The surface that this binder covered was a patchwork of loops, short stretches of helix and a little strand, with charged, polar and nonpolar side chains lying close together. It belonged to a transposase IS111A/IS1328/IS1533 N-terminal domain-containing protein from Acidobacteriota.

The target sequence was: MIIIGCDFHPSWQQVAWLDRETGETGEQKLVHGSGEAQPFYKQLPRPALVGMEATGNCQWFIELVEDLGHVLWIGDAAQIRASYVRKQKNDRRDAGHILKLLAEGRFPRLWAPDREQRDLR

The binder, a helical miniprotein of 94 residues, started as: HESPLERMRRHFQRAFRYADELIDLYEAWPHLSPGERRRAERREARIYARMDEVLDEIEEDADDANAPEYERFLEQLVALKKRAWALSQAARRQ

The predicted pose of the binder on its target:
């Protein structure tokens, strides 16, 4: 399964992805106005797991990802940033940080069913 | 003049007010005309941008000595943001 950290902005997004089966990783910028998001997510094996911070004006993207058969997790920005201090400086590292939280099972979802099955304490 | 703890409280209080503004915005959302909705969308974007700025300030001022207070404030903020998010999803069912 491919997991993707998404740093979402109104006109573009930065993604960082990991294929958990192969260990392959990558980063990419997707410009929204030129329609780059749809082909990127459409070519992915289904389902992929996508994580992003809650933000405004993102409903079109939520619908796109879910309509393509992927899973989208919406996380709390304060908890995401609190879990990785001072070392992050730009949008590419923000997407990588989200990816790390997803891979480690530490992504702080704003909306979630009950506790995650893997919540080990 | 301001202690590190007092500065952290001030930053969190700003974030709480922005989260409350989102809650108010989304509670009103189902009743907005199309023109009012466009203005609300611009306001929504501004509130998120302001919260991002406040969160950056909180991160820069993080201090291990204030960790218990930080955790309490973060828990309060998260609760407000969960409520705001639930309201935003309910409002979008229209």
């Amino acid at each position: 399964m491919i997991i993707i950290g998404c740093d979402f902005h109104p006109s573009w997004q930065q993604v960082a992805w990991l294929d958990r089966e192969t260990g392959e990783t990558g980063e990419q910028k997707l410009v929204h106005g030129s329609g780059e998001a749809q082909p990127f997510y459409k070519q992915l094996p289904r389902p992929a797991l996508v994580g992003m911070e809650a933000t405004g004006n993102c409903q079109w993207f939520i619908e796109l990802v879910e309509d393509l058969g992927h899973v989208l997790w919406i996380g709390d920005a304060a908890q995401i940033r609190a879990s990785y201090v001072r070392k992050q400086k730009n949008d590419r590292r923000d997407a990588g940080h989200i990816l790390k939280l997803l891979a480690e099972g530490r992504f702080p979802r704003l909306w979630a069913p009950d506790r995650e099955q893997r919540d080990l304490r | 003049h301001e202690s590190p703890l007092e500065r952290m409280r001030r930053h969190f209080q700003r974030a709480f007010r922005y989260a409350d503004e989102l809650i108010d915005l989304y509670e009103a959302w189902p009743h907005l005309s199309p023109g009012e909705r466009r203005r609300a969308e611009r306001r929504e974007a501004r509130i998120y941008a302001r919260m991002d700025e406040v969160l950056d300030e909180i991160e820069e001022d993080a201090d291990d000595a204030n960790a218990p207070e930080y955790e309490r404030f973060l828990e309060q903020l998260v609760a407000l943001k969960k409520r705001a998010w639930a309201l935003s999803q309910a409002a979008r069912r229209q």

Every structure and binding outcome here was computed, and none was measured. Each variant was built on the best design so far, called the parent sequence, and compared with it. Edits always refer to the binder. The starting design could not be placed reliably on the target.

Changing aspartate 56 to glutamate and glutamate 59 to phenylalanine, both in the second helix, was predicted to be binding-neutral. In this variant, Glu56 grazed the target's Arg81 and Lys89, while Phe59 rested against its Arg81, Ala82 and Arg92. An aromatic ring can lie along an arginine side chain, but these contacts brought no clear advantage, and the parent sequence stayed.

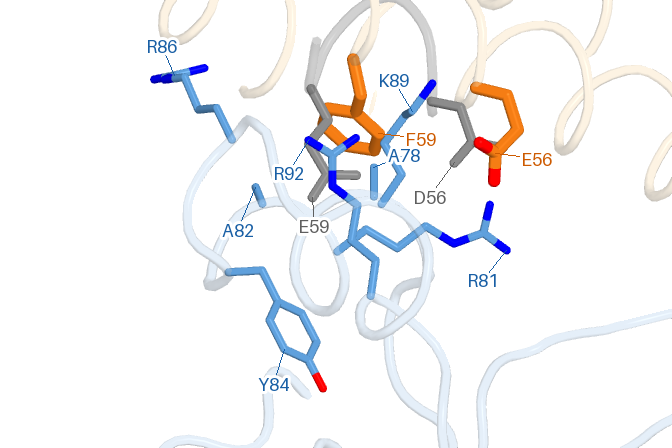
Aspartate 56 to glutamate and glutamate 59 to phenylalanine near target Arg81, Ala82, Lys89 and Arg92, with old side chains gray, new ones orange and target residues blue, as in all close-ups. In every panel, a dashed line is a polar contact in that particular model; the discussion ignores those that don't recur across predictions.

Given alanine 62 to leucine in a loop and alanine 79 to glutamate in the third helix, the binder was expected to bind no differently. One edit added nonpolar bulk and the other a negative charge, but the placement remained uncertain, leaving no contacts to interpret. Neither was kept.

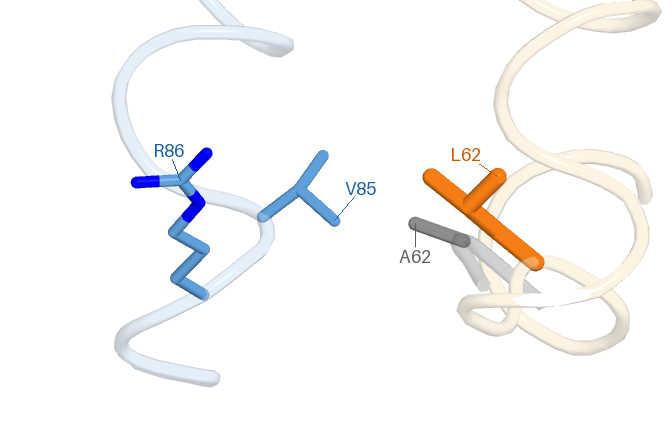
Alanine 62 to leucine, with target Val85 and Arg86.

The modelled effect of aspartate 56 to glutamate with tryptophan 85 to leucine was reduced target engagement. Neither this variant nor the parent sequence had a dependable position on the target, so contacts could not explain the loss. Leucine offers less nonpolar surface than tryptophan, a possible cost in the third helix, but the edits were not separated. Both were dropped.

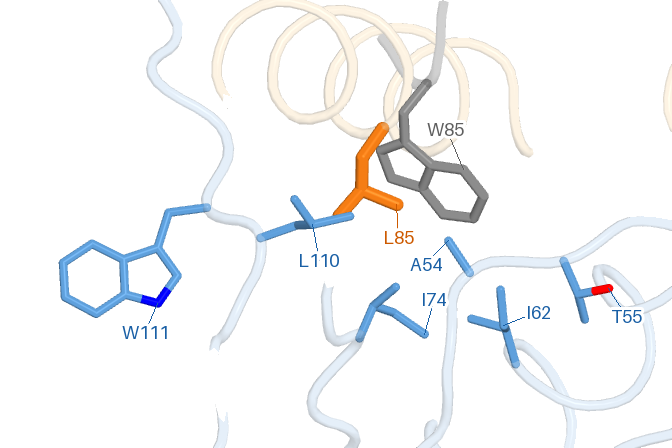
Tryptophan 85 to leucine, with target Ala54, Ile62, Ile74 and Leu110.

With lysine 81 to histidine alone, predicted affinity rose greatly. The binder now settled into a definite position, with His81, in the third helix, hydrogen bonding to the target's Asp76 and nestling against both that residue and Leu110. Histidine is shorter and less flexible than lysine, and its ring probably suited a spot that combined a carboxylate with a nonpolar neighbor. This variant became the parent sequence.

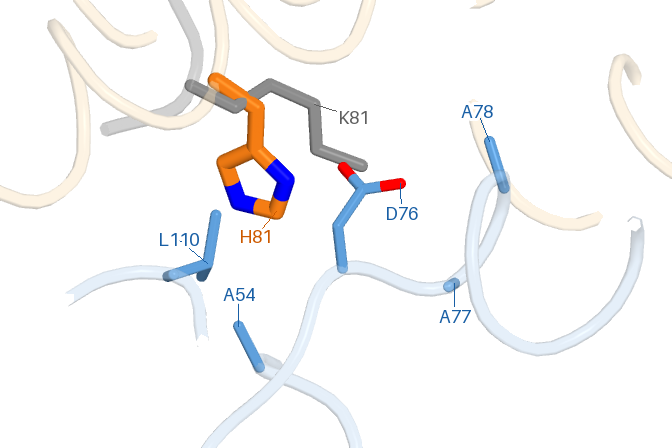
Lysine 81 to histidine, with target Asp76, Ala77, Ala78 and Leu110.

Changing alanine 62 to glutamate and lysine 82 to proline was a large predicted loss for binding. Ala62 had lain against the target's Arg86, and Lys82 had brushed its Arg109 and Leu110; afterward the binder had no reliable placement. Proline lacks the backbone hydrogen that a helix needs and may have distorted the third helix beside His81, although the glutamate could also have contributed. The pair was discarded.

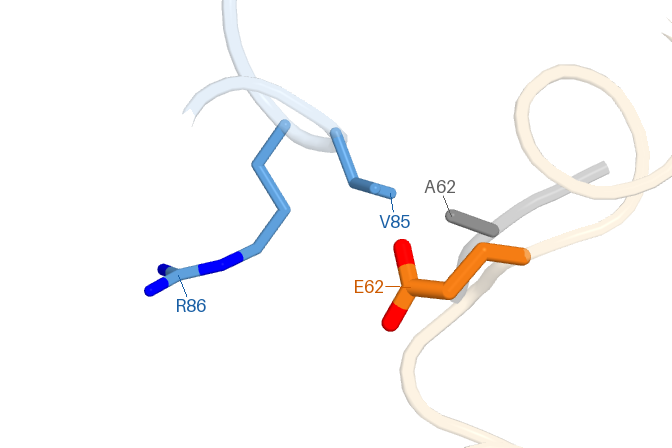
Alanine 62 to glutamate, with target Val85 and Arg86.

A binder given leucine 32 to methionine was expected to bind about as well as before. This loop position made no lasting contact with the target as either residue. Elsewhere, a salt bridge from binder Asp64 to target Arg86 disappeared, which suggested that it mattered little. Leu32 stayed.

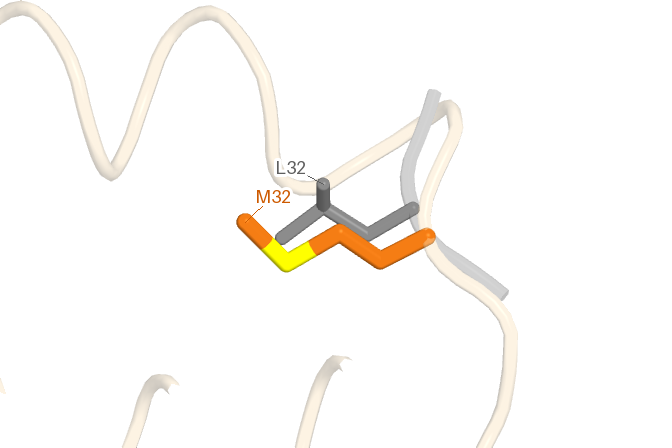
Leucine 32 to methionine, with no target residue near enough to be drawn.

Under aspartate 56 to alanine and lysine 82 to glycine, computed target engagement was reduced. Asp56 had formed a salt bridge with the target's Arg81, whereas alanine made no persistent contact. Gly82 only skimmed target Leu110 and Ala112. Either the missing charge pair or glycine's tendency to loosen a helix could have been responsible, and neither edit was retained.

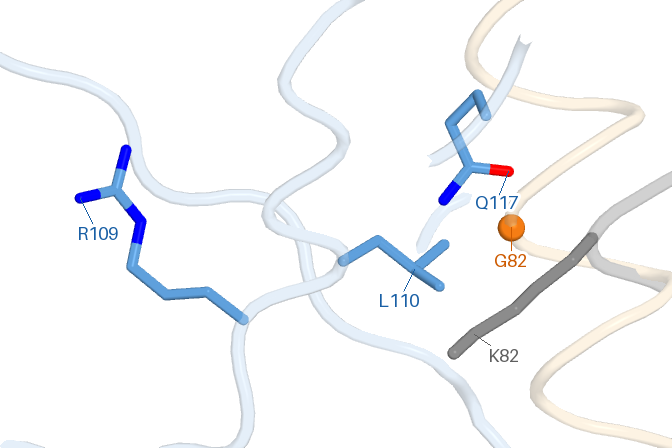
Lysine 82 to glycine, with target Arg109, Leu110 and Gln117.

After leucine 77 to isoleucine and lysine 82 to tryptophan, predicted affinity fell sharply. These third-helix positions had made only light contact, Leu77 with the target's Ala78 and Lys82 with its Arg109 and Leu110, yet the variant could no longer be placed with confidence. Tryptophan may have crowded the interface, and isoleucine, branched close to the backbone, suits a helix less well than leucine. The parent sequence stood.

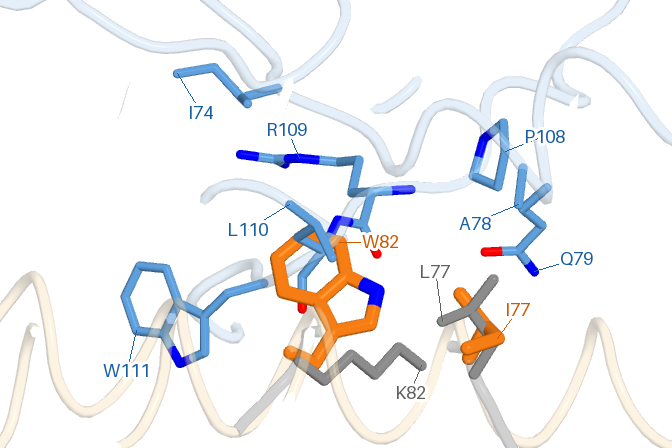
Leucine 77 to isoleucine and lysine 82 to tryptophan, laid onto the earlier design's pose, with target Ala78, Arg109, Leu110 and Trp111.

Changing glutamate 41 to methionine and arginine 92 to tyrosine was a predicted gain for binding. In the second helix, Glu41 had just reached the target's Asn57, and Met41 now made a backbone hydrogen bond to it. In the third, Tyr92 leaned on target Gln59 as the arginine had, perhaps offering a firmer, flatter surface. The bridge from binder Asp64 to target Arg86 was lost. Credit could not be divided between the edits, and both entered the parent sequence.

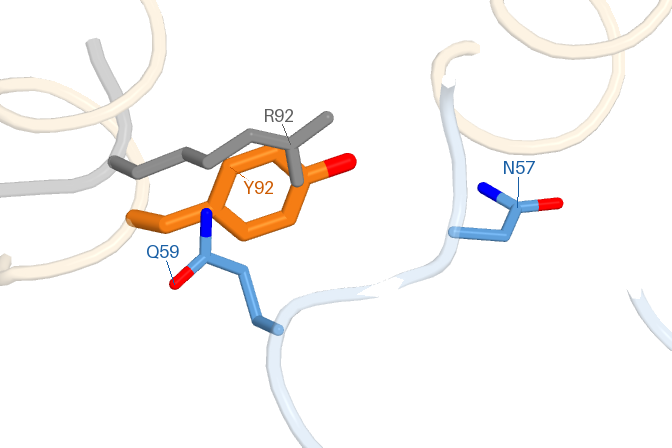
Arginine 92 to tyrosine, with target Asn57 and Gln59.

Given glutamine 89 to isoleucine, the binder was expected to bind far worse. Gln89, in the third helix, had hydrogen bonded to the target's Gln59. Isoleucine has no polar side-chain group and lay against target Trp111 instead. Because this edit came alone, it was good evidence that a nonpolar contact could not replace the hydrogen bond here. Gln89 was kept.

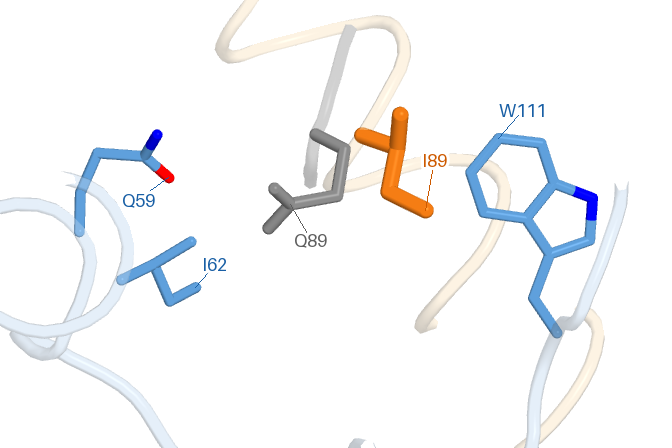
Glutamine 89 to isoleucine, with target Gln59, Ile62 and Trp111.

The modelled effect of histidine 81 to lysine with tyrosine 92 to arginine, both returns to starting residues, was greatly reduced engagement. Lys81 still lay against the target's Asp76, with a salt bridge replacing histidine's hydrogen bond, and Arg92 still met target Gln59. Binder Asp52 and Glu59 even gained packing against target Arg81. The contacts alone thus explained little, but the result agreed with the earlier isolated preference for histidine. Both rings stayed in the parent sequence.

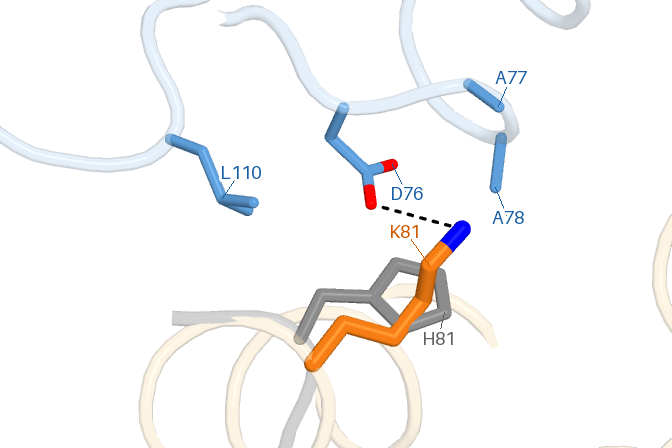
Histidine 81 to lysine, with target Asp76, Ala77, Ala78 and Leu110.

With glutamate 60 to arginine, predicted affinity stayed put. Neither side chain at this second-helix position held a contact with the target, which was probably why even a reversal of charge was tolerated. The edit was not carried forward.

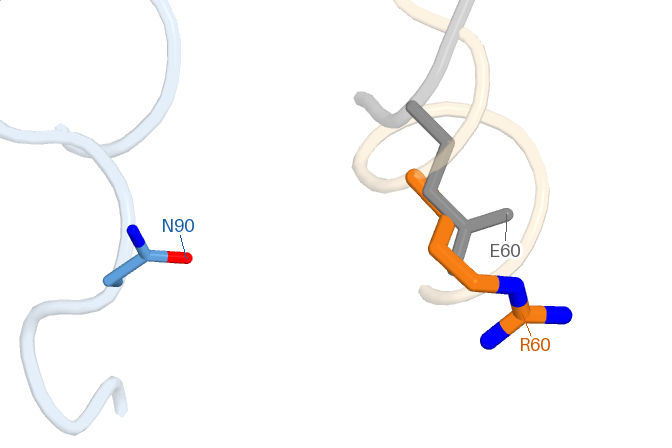
Glutamate 60 to arginine, with target Asn90.

Changing aspartate 56 to glutamate and aspartate 64 to glutamate was binding-neutral in the predictions. The longer Glu56 gave up the salt bridge to target Arg81 and only grazed target Arg92, while binder Glu59 came to rest against that same Arg81. Loop position 64 had no stable contact either way. The Asp56 bridge therefore seemed dispensable, at least with acidic residues still nearby. The parent sequence was unchanged.

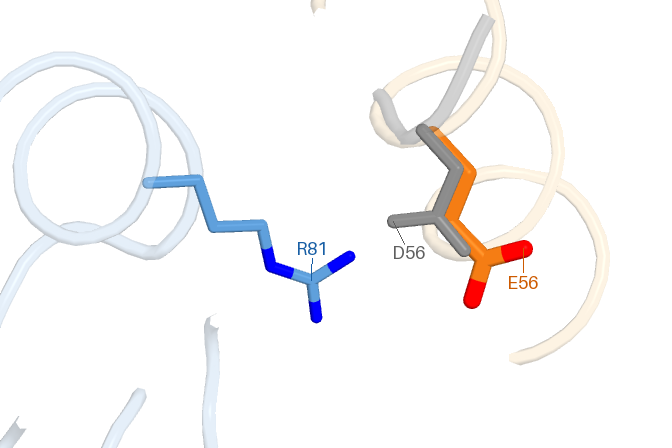
Aspartate 56 to glutamate, with target Arg81.

A binder given aspartate 52 to proline and lysine 82 to isoleucine was expected to bind much worse. Asp52, in the second helix, had formed salt bridges with the target's Arg81 and Arg93 and a backbone hydrogen bond to Arg81, despite sitting near the like-charged target Glu53. Proline merely lay against target Ala77. Position 82 traded its packing on target Leu110 for a light touch on Gln79. The binder shifted, parting its Glu44 from target Gly56 and its Tyr92 from target Gln59. Lost charge pairing and helix distortion were both plausible causes, and the variant was set aside.

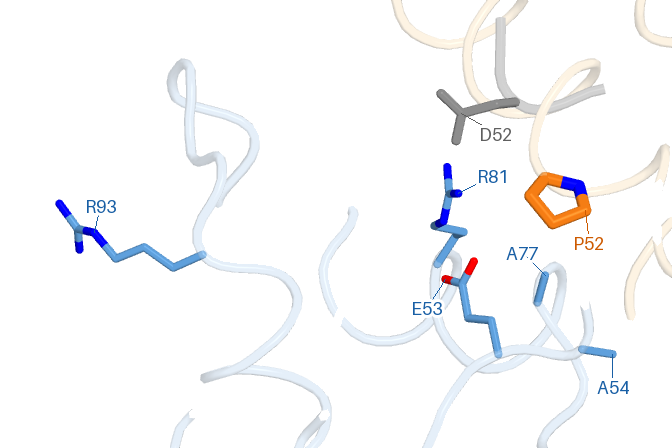
Aspartate 52 to proline, with target Glu53, Ala77, Arg81 and Arg93.

Under glutamate 44 to alanine and aspartate 52 to leucine, computed engagement was greatly reduced. Ala44 lost the contact that glutamate had made with the target's Gly56. Leu52 kept the backbone hydrogen bond to target Arg81 and pressed against it, but could form no salt bridges. Binder Val78 also took up packing against target Asp76 as His81 lost it. Both variants lacking Asp52 had now fared poorly, which suggested that its charge mattered, though each carried a second edit. Glu44 and Asp52 stayed.

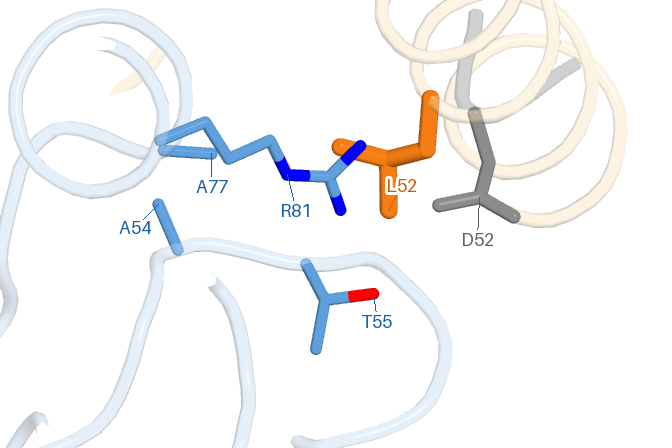
Aspartate 52 to leucine, with the old binder laid onto the new pose, beside target Ala54, Thr55, Ala77 and Arg81.

After methionine 51 to arginine and alanine 62 to arginine, predicted affinity increased. Met51, in the second helix, had made no consistent contact, whereas Arg51 brushed the target's Ala54 and Ala77. Ala62 had grazed target Arg86, but the long arginine reached from its loop to hydrogen bond with the backbone of target Ala82. The binder shifted: Glu59 gained packing against target Arg81, Asp52 lost its backbone bond to that residue, and His81 lost its packing on target Asp76. The new hydrogen bond may have helped, but neither edit was tested alone. Both joined the parent sequence.

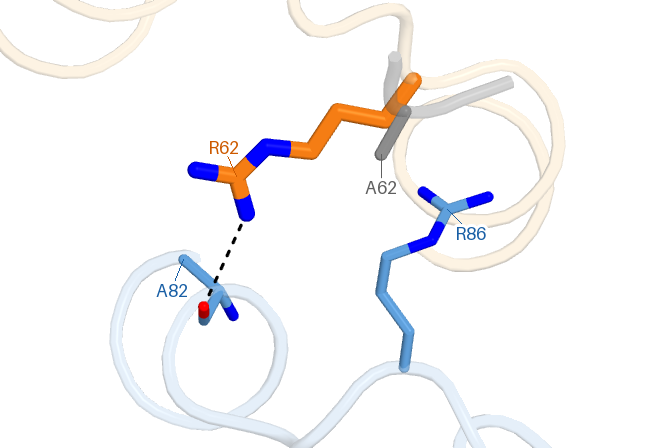
Alanine 62 to arginine, with target Ala82 and Arg86.

Changing glutamine 89 to arginine was predicted to be binding-neutral. Arginine preserved the hydrogen bond to the target's Gln59, and binder Lys82 gained a contact with target Trp111. Set beside the isoleucine variant, this suggested that hydrogen bonding mattered more here than exact length or charge. The parent sequence kept its glutamine.

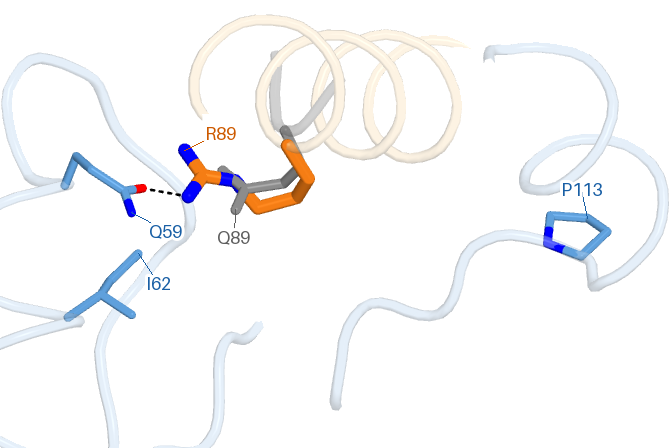
Glutamine 89 to arginine, with target Gln59, Ile62 and Pro113.

The best design overall thus carried Met41, Arg51, Arg62, His81 and Tyr92. It was predicted to bind far better than the start, with a confidently modelled interface.

Its sequence was: HESPLERMRRHFQRAFRYADELIDLYEAWPHLSPGERRRAMRREARIYARRDEVLDEIEEDRDDANAPEYERFLEQLVALHKRAWALSQAAYRQ

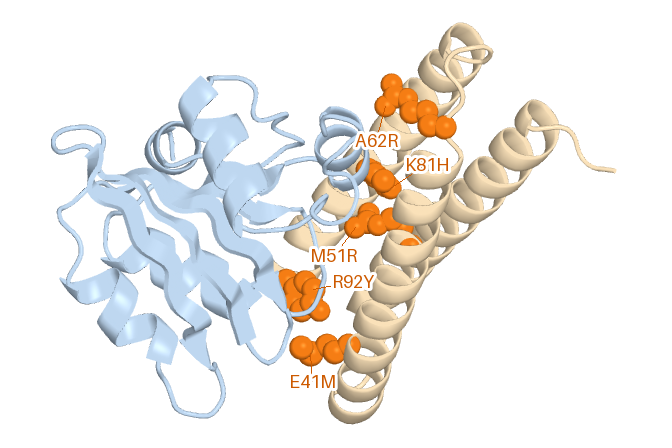
The whole final complex, with the target pale blue, the binder pale orange and side chains that differ from the start as orange spheres.

For this target, the predictions favored a third helix combining nonpolar packing with well-placed hydrogen bonds. The clearest preferences were histidine at binder position 81, facing target Asp76, and a hydrogen-bonding glutamine or arginine at 89, facing target Gln59. Between them, the large ring of binder Trp85 lay against target Ala54, Cys58, Ile62, Ile74 and Leu110, although its contribution was never isolated. Binder Leu74, Val78, Lys82 and Tyr92 extended this face.

Along the second helix, the predictions favored acidic side chains toward the target's arginines, with binder Asp52 and Asp56 bridging to target Arg81 and Glu59 lying against target Arg81 and Arg92. Binder Leu55 supplied nonpolar packing on target Ala77 and Ala78, while Met41, Glu44 and Tyr48 covered the target loop from Thr55 to Asn57. In the binder's own loop, Arg62 offered a long hydrogen-bond donor to the target backbone.

The predictions argued against lysine at binder position 81 and a nonpolar residue at 89. Less firmly, since the edits came in pairs, they argued against removing the acid at 52, putting proline in either contacting helix, or replacing Lys82, where proline, glycine, tryptophan and isoleucine all appeared in poorer variants.